A proline at the end of a β-strand marks this site on the DUF2023 domain-containing protein from Methanosarcinaceae, where a nanobody meets both nonpolar side chains and polar loops. All structures and outcomes here are computed, and none has been measured.

Target sequence: MRCIQLNKSTEKLLKRSLDGNMQVFMHHIYEFQKGLRDLILHTTHIRFLNDITATLQKKDIPYIIHPVGEKNINVFFGNEKCIRVINNIGNKKLSQYTDEEDFILGIMLGYDRLQQCERYIQRKNGSSKVEELIG

Starting nanobody, numbered sequentially rather than by an antibody scheme: QVQLVESGGGLVQPGGSLRLSCAASRSTSNILWTGWYRQAPGKERESVASHQRTGLINYADSVKGRFTISRDNAKNTVYLQMNSLKPEDTAVYYCTTYAIDDRELSWGQGTQVTVSS

Folding the sequences together gives this model.
């Protein structure tokens, strides 16, 4: 974006409106509304929570919030059935999901099913494959 | 930032009950998310129960059917009713919230719950 010579107060407002994290969130809304995804996970700083929840509420999109540490949140939004599954899994770190819960999440997020199957098998085996070295 | 005052902890026998309270300094209508966490010695802090403004309620598997989170908006207070207590429930219990205007989670100082005979 071209820098506009503005006073500091106006420049700060422009920076907030162009924040990449909120732009990603709005794109995810578009994907959900077009039927491309059934569940979205958006991870962001808690300072955006009011803007995010206000947007989701205005658009009548089901959602659930899980705090991540002191200052971040995981916002799941999308189909009501997917939100019910996330709620049943519970408010815990994604790293604490069981292999089954991780698989369910990956499928609901619309990740490639065969890649999620491979991920599941590798997590159960605990082997030293390349994917485990990354994760 | 919301100030939280916890109460209701103590010593109880297995099978007993306690009700924890968490009083907030502001109206609960401004609270987007509230929860109870616990931390036992040598363990990581874990979520016990949460209540979101949307009405969604969640419990950890270890407490489902025994614990109930509830809210009294007139008193700006969140409760955790703990029934059928087990020695494994022994921990420091923390109340947490996120209010609309806050920039981070607010935490209480914690209240000790001890379940032993």
């Amino acid at each position: 974006m071209r820098c506009i010579q503005l006073n500091k107060s106006t420049e700060k407002l422009l920076k907030r409106s162009l924040d990449g994290n909120m732009q990603v969130f709005m794109h995810h809304i578009y994907e959900f509304q077009k039927g491309l995804r059934d569940l979205i996970l958006h991870t962001t700083h808690i300072r955006f929570l009011n803007d995010i929840t206000a947007t989701l509420q205005k658009k009548d999109i089901p959602y659930i919030i899980h705090p991540v540490g002191e200052k971040n949140i995981n916002v799941f939004f999308g189909n009501e059935k997917c939100i019910r599954v996330i709620n049943n899994i519970g408010n815990k770190k994604l790293s604490q999901y069981t292999d089954e819960e991780d698989f369910i999440l990956g499928i609901m997020l619309g990740y490639d099913r065969l890649q999620q199957c491979e991920r599941y098998i590798q997590r159960k085996n605990g082997s030293s494959k390349v994917e485990e070295l990354i994760g | 930032q919301v100030q939280l005052v916890e109460s209701g902890g103590g010593l109880v026998q297995p099978g007993g009950s306690l009700r924890l309270s968490c009083a907030a300094s502001r109206s609960t209508s401004n609270i987007l998310w509230t929860g109870w966490y616990r931390q036992a010695p040598g363990k990581e802090r874990e979520s016990v129960a949460s209540h979101q403004r949307t009405g969604l309620i969640n419990y950890a598997d270890s407490v489902k059917g025994r614990f109930t989170i509830s809210r009294d908006n007139a008193k700006n207070t969140v409760y955790l009713q703990m029934n059928s207590l087990k020695p494994e429930d022994t921990a420091v219990y923390y109340c947490t919230t996120y209010a609309i205007d806050d920039r981070e989670l607010s935490w209480g100082q914690g209240t000790q719950v001890t379940v032993s005979s």

That proline is the target's P67. Every mutation is made in the binder, on the current lead, which at first is the starting nanobody.

Q: W33 in CDR1 rests on target P67 and hydrogen-bonds to the I65 backbone, while Y98 in CDR3 covers target I46 and L49. What's the verdict on W33D with Y98F?

A: Strongly unfavourable, with much weaker predicted binding. No reliable pose emerges. Putting a carboxylate on a nonpolar surface is the likelier culprit, though neither mutation is tested alone.

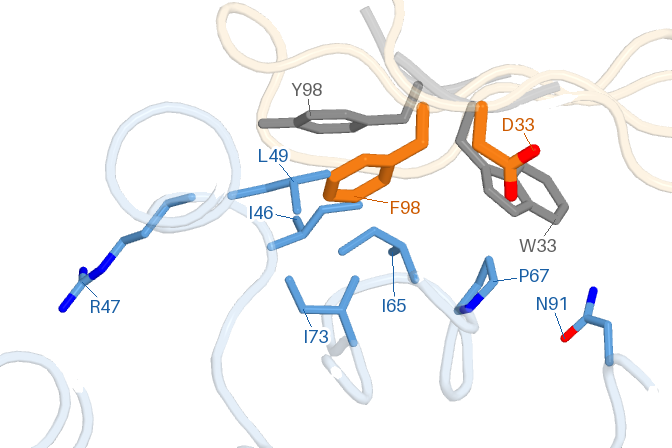
W33D and Y98F overlaid on the earlier pose, with old side chains gray, new ones orange, and target residues, including I46, L49 and P67, blue. Here and below, any dashes link polar atoms that lie close in one sampled model; a bond that most other predictions lack is treated as absent in the text.

Q: In CDR2, Q52 contacts target I64 and I65, hydrogen-bonding to the latter's backbone, and L56 also touches I64. If we introduce Q52N and L56F, should the binder improve?

A: No, expect a steep decline, with uncertain docking. The shorter amide may miss the backbone, or phenylalanine may crowd the strand.

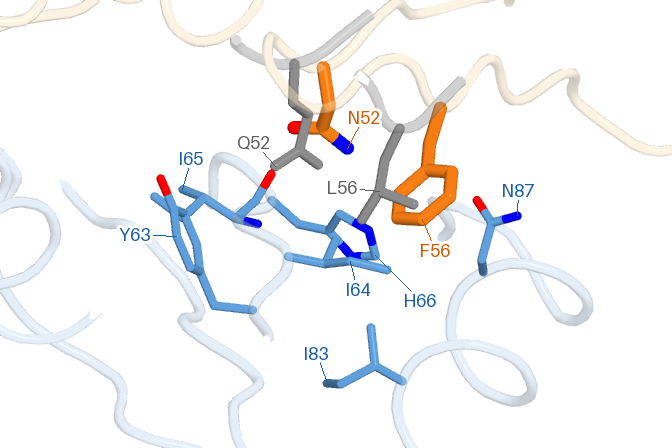
Q52N and L56F near target Y63, I64 and I65.

Q: Binder Y98 lies against target I46 and L49. Its CDR3 neighbour L105 touches I46 and pairs backbones with target E70. How does Y98K with L105E fare?

A: It is predicted to fare far worse, and cannot be placed confidently. Burying charges against the nonpolar patch is probably costly.

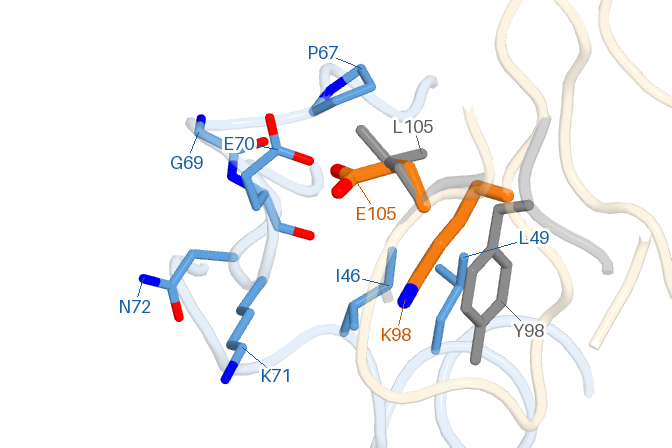
Y98K and L105E overlaid on the earlier pose, by target I46, L49 and E70.

Q: T54 in CDR2 meets target Y63, while E104 in CDR3 only grazes target I46, E70 and K71. What's the verdict on T54I with E104Y?

A: Unfavourable, with a large predicted loss. Both mutations add hydrophobic bulk, but without a dependable pose the cause is unclear.

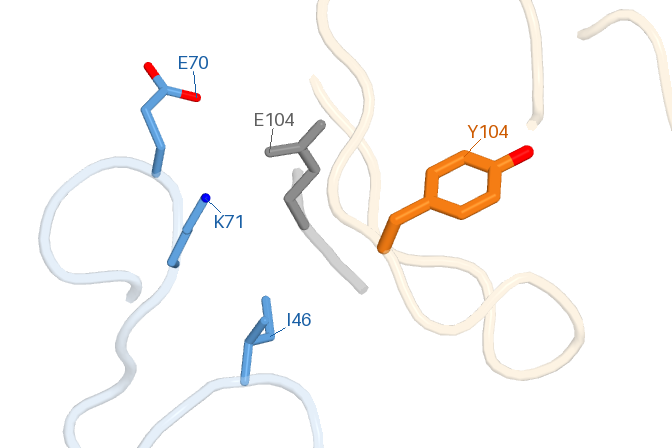
E104Y overlaid on the earlier pose, by target I46, E70 and K71.

Q: Binder W33 engages target I65 and P67, and binder Y98 covers I46 and L49. Should we expect improvement from W33M with Y98I?

A: Yes, a large improvement is expected, and this becomes the current lead. M33 keeps P67 but loses the backbone bond, while I98 retains I46 and L49 and adds P67. Binder L56 and N58 also gain contacts with target N87. Isoleucine may fit the nonpolar patch better, although the credit belongs to the pair.

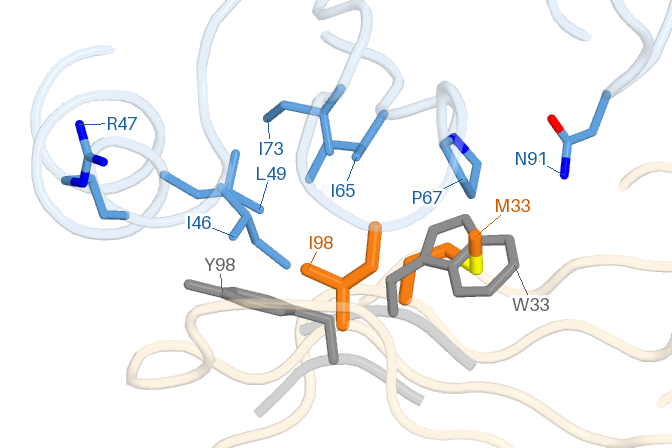
W33M and Y98I among target I46, L49, I65 and P67.

Q: Binder L105 now leans on target P67 and E70, keeping its backbone bond. How does L105S fare against the current lead?

A: It fares worse in the prediction. Serine adds hydrogen bonds to the target's G69 and E70 backbones, but these apparently cannot replace leucine's packing. Binder I98 also leaves target L49, and framework E44 loses its salt bridge to target K93.

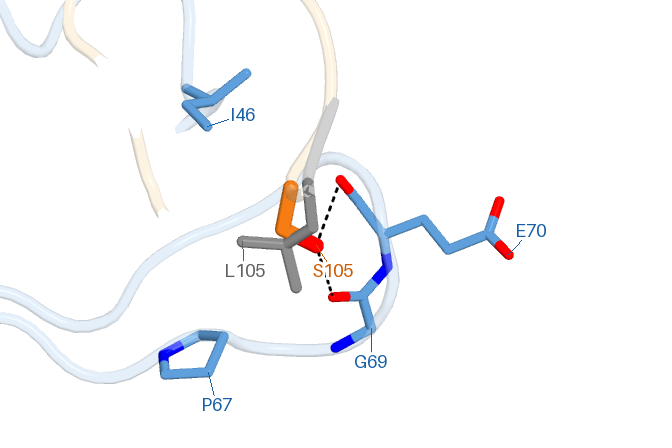
L105S beside target P67, G69 and E70.

Q: S50 in CDR2 brushes target N91, and I100 in CDR3 rests on target N50. What's the verdict on S50P with I100P?

A: Strongly unfavourable for predicted binding. Each proline contacts the same partner, but hydrogen bonds vanish from binder S47 to the target's N91 backbone and from binder N58 to target N87. Proline, rigid and lacking a backbone NH, may distort the binding surface.

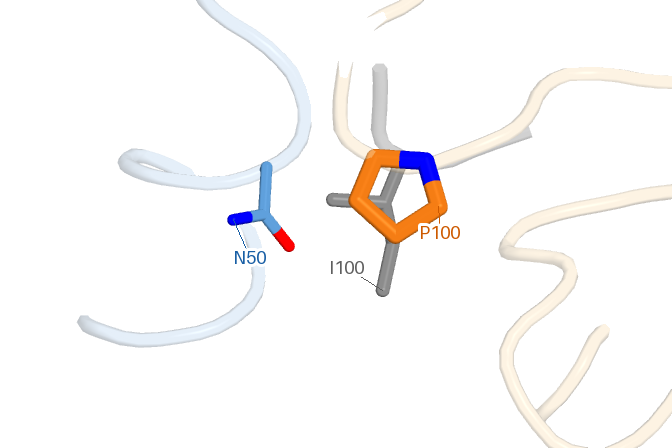
I100P beside target N50.

Q: Binder S50 scarcely reaches target N91, and D102 in CDR3 skims target I46 and R47. Would S50Y with D102Y improve the binder?

A: No, expect a decline. Y50 spreads across target I64, H66 and N91 and hydrogen-bonds to H66 and N87, while Y102 finds no lasting partner. Binder S47 loses its bond to the N91 backbone and binder N58 rearranges against N87, suggesting that the ring displaces useful contacts.

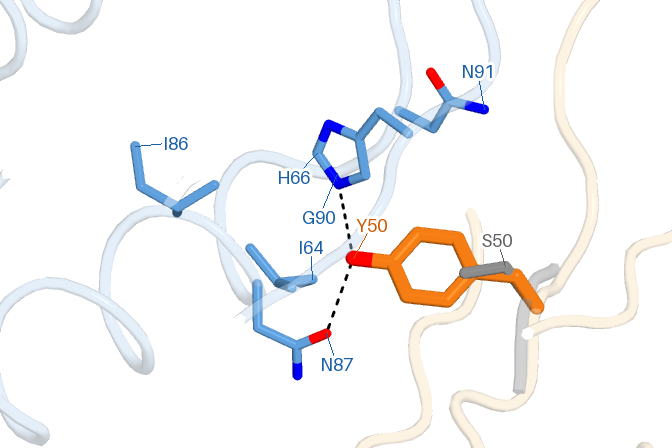
S50Y among target I64, H66, N87 and N91.

Q: N30 in CDR1 has no consistent partner, and binder I100 touches target N50. How does N30D with I100K compare?

A: It is predicted to fare about equally, so the current lead stays. D30 remains free and K100 still meets N50, perhaps because lysine's long hydrocarbon stem substitutes for isoleucine.

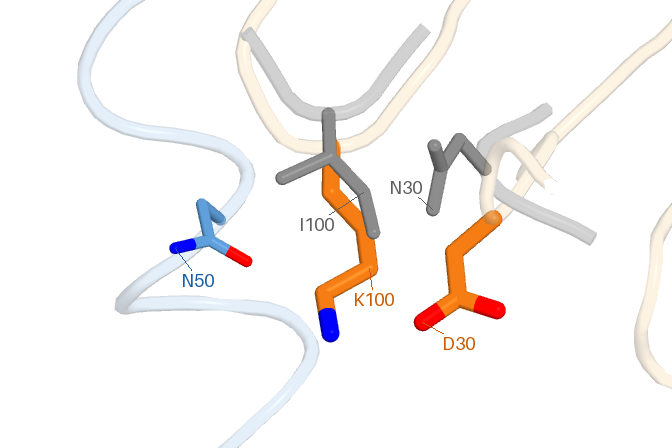
N30D and I100K with target N50.

Q: In CDR3, R103 sits near the similarly positive target R47, and E104 grazes target I46, E70 and K71. What's the verdict on R103A with E104Q?

A: Neutral. Predicted binding is essentially unchanged, and neither mutation is kept. A103 touches R47 and Q104 brushes I46. The like-charge pairing presumably costs little.

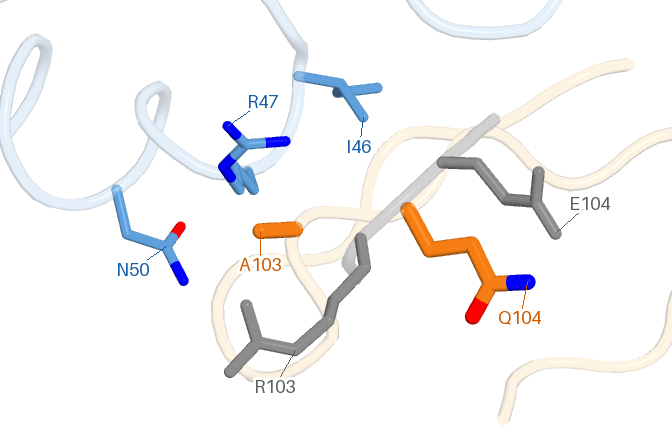
R103A and E104Q by target I46 and R47, with the old binder overlaid on the new pose.

Q: N58 in CDR2 hydrogen-bonds to target N87 and lies against it and G90. If we introduce N58E, should the binder improve?

A: Yes, improvement is expected, and this variant becomes the current lead. E58 trades those contacts for a hydrogen bond to target H66, plausibly a better partner for a carboxylate. Framework W107 gains contact with target E70, although binder S47 loses the N91 backbone bond and binder L56 leaves N87.

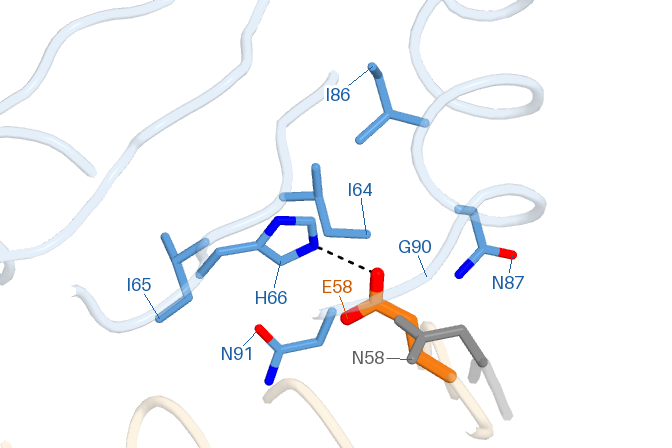
N58E near target H66, N87 and G90.

Q: Binder M33 rests on target I65 and P67, while binder S50 now lacks a stable contact. How does M33W with S50T fare?

A: It is predicted to fare better, and both mutations enter the current lead. Tryptophan keeps the packing and restores the I65 backbone bond, while T50 reaches target N91. Binder L32 and T54 add target N50 and Q57, respectively. The indole NH and threonine's modest size may both help, but their effects are not separated.

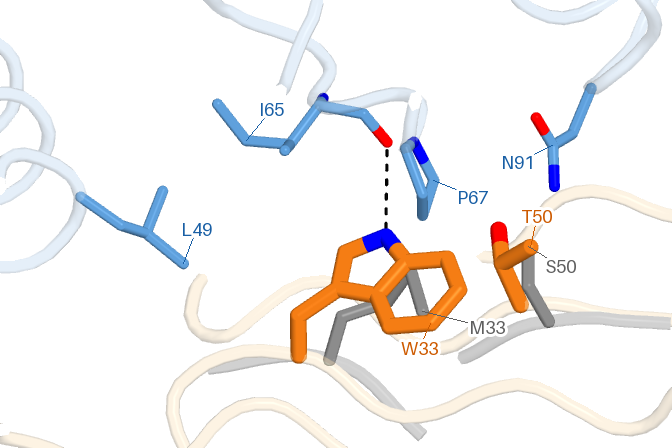
M33W and S50T with target I65, P67 and N91.

Q: Binder Q52 contacts target I64 and I65 and bonds to the I65 backbone. I57, also in CDR2, hydrogen-bonds through its backbone to target N87. What's the verdict on Q52L with I57N?

A: Neutral in the prediction, so the current lead stands. L52 loses the hydrogen bond but lies against target Y63 and I65, which may compensate. N57 keeps the N87 bond, which needs no particular side chain.

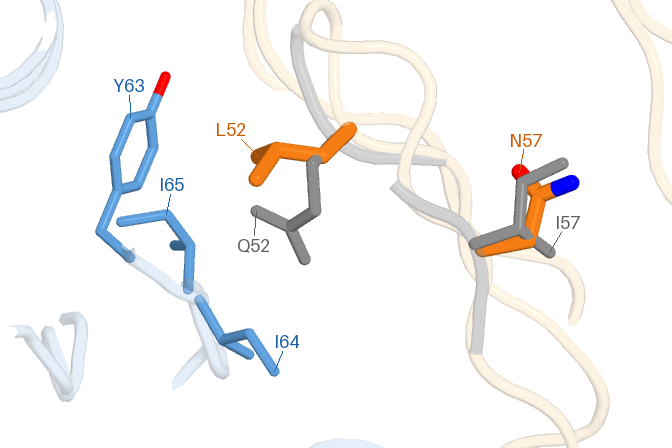
Q52L and I57N with target Y63, I64 and I65.

Q: Binder Q52 and E58 hydrogen-bond to the target strand at I65 and H66. Should Q52W with E58H bring improvement?

A: No, expect a sharp decline, with no trustworthy pose. Tryptophan may be too large here, and histidine may not reproduce glutamate's bond.

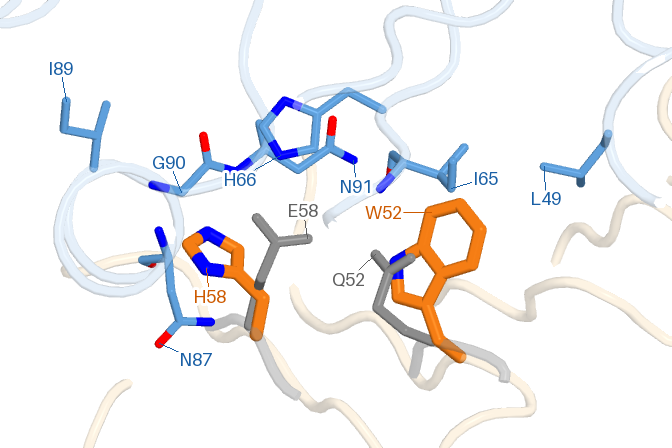
Q52W and E58H overlaid on the earlier pose, by target I65, H66 and N87.

Q: L32 in CDR1 touches target L49 and N50, while binder L105 contacts target I46, P67 and E70. How does L32P with L105F fare?

A: Far worse, by prediction. P32 keeps only L49, whereas F105 swaps packing against E70 for target I73 and retains its backbone bond. Contacts shift elsewhere too, so proline may reshape CDR1, or the ring may nudge the binder aside.

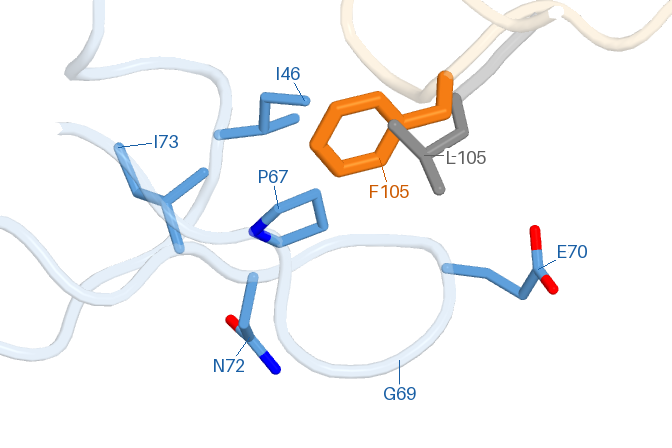
L105F among target I46, P67, E70 and I73.

Q: Binder D102 makes only glancing contact with target I46 and R47. What's the verdict on D102Q?

A: Neutral. Expected binding is about the same, and the mutation is dropped. Glutamine is equally peripheral, suggesting that this charge matters little.

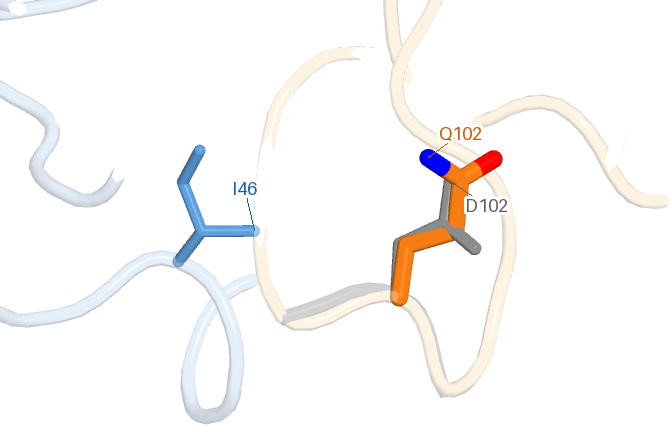
D102Q beside target I46.

The best design carries S50T, N58E and Y98I, with W33 restored. It is predicted to be far better than the start, with a confidently modelled interface.

Final sequence: QVQLVESGGGLVQPGGSLRLSCAASRSTSNILWTGWYRQAPGKERESVATHQRTGLIEYADSVKGRFTISRDNAKNTVYLQMNSLKPEDTAVYYCTTIAIDDRELSWGQGTQVTVSS

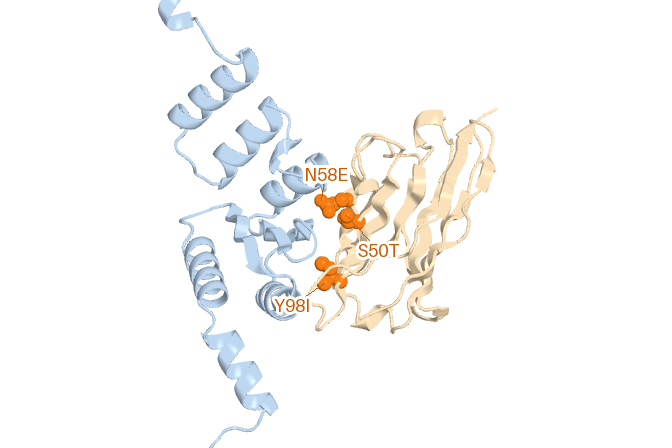
The final complex, with the target pale blue, the binder pale orange and side chains differing from the start as orange spheres.

The predictions favour aliphatic side chains against the target's I46, L49 and P67, with isoleucine at binder position 98 and leucine at 105. Along the target strand, they favour binder W33 for packing and backbone bonding, E58 for H66, and a medium-sized residue at 52, glutamine or leucine. Compact T50 joins framework Y37 and S47 around target N91. Binder positions 30 and 102 to 104 tolerate the small or polar replacements tried, and 100 accepts lysine.

The predictions disfavour serine at 105. On evidence from paired mutations only, they also argue against charges at 33, 98 or 105, large rings at 50 or 52, and prolines at the interface.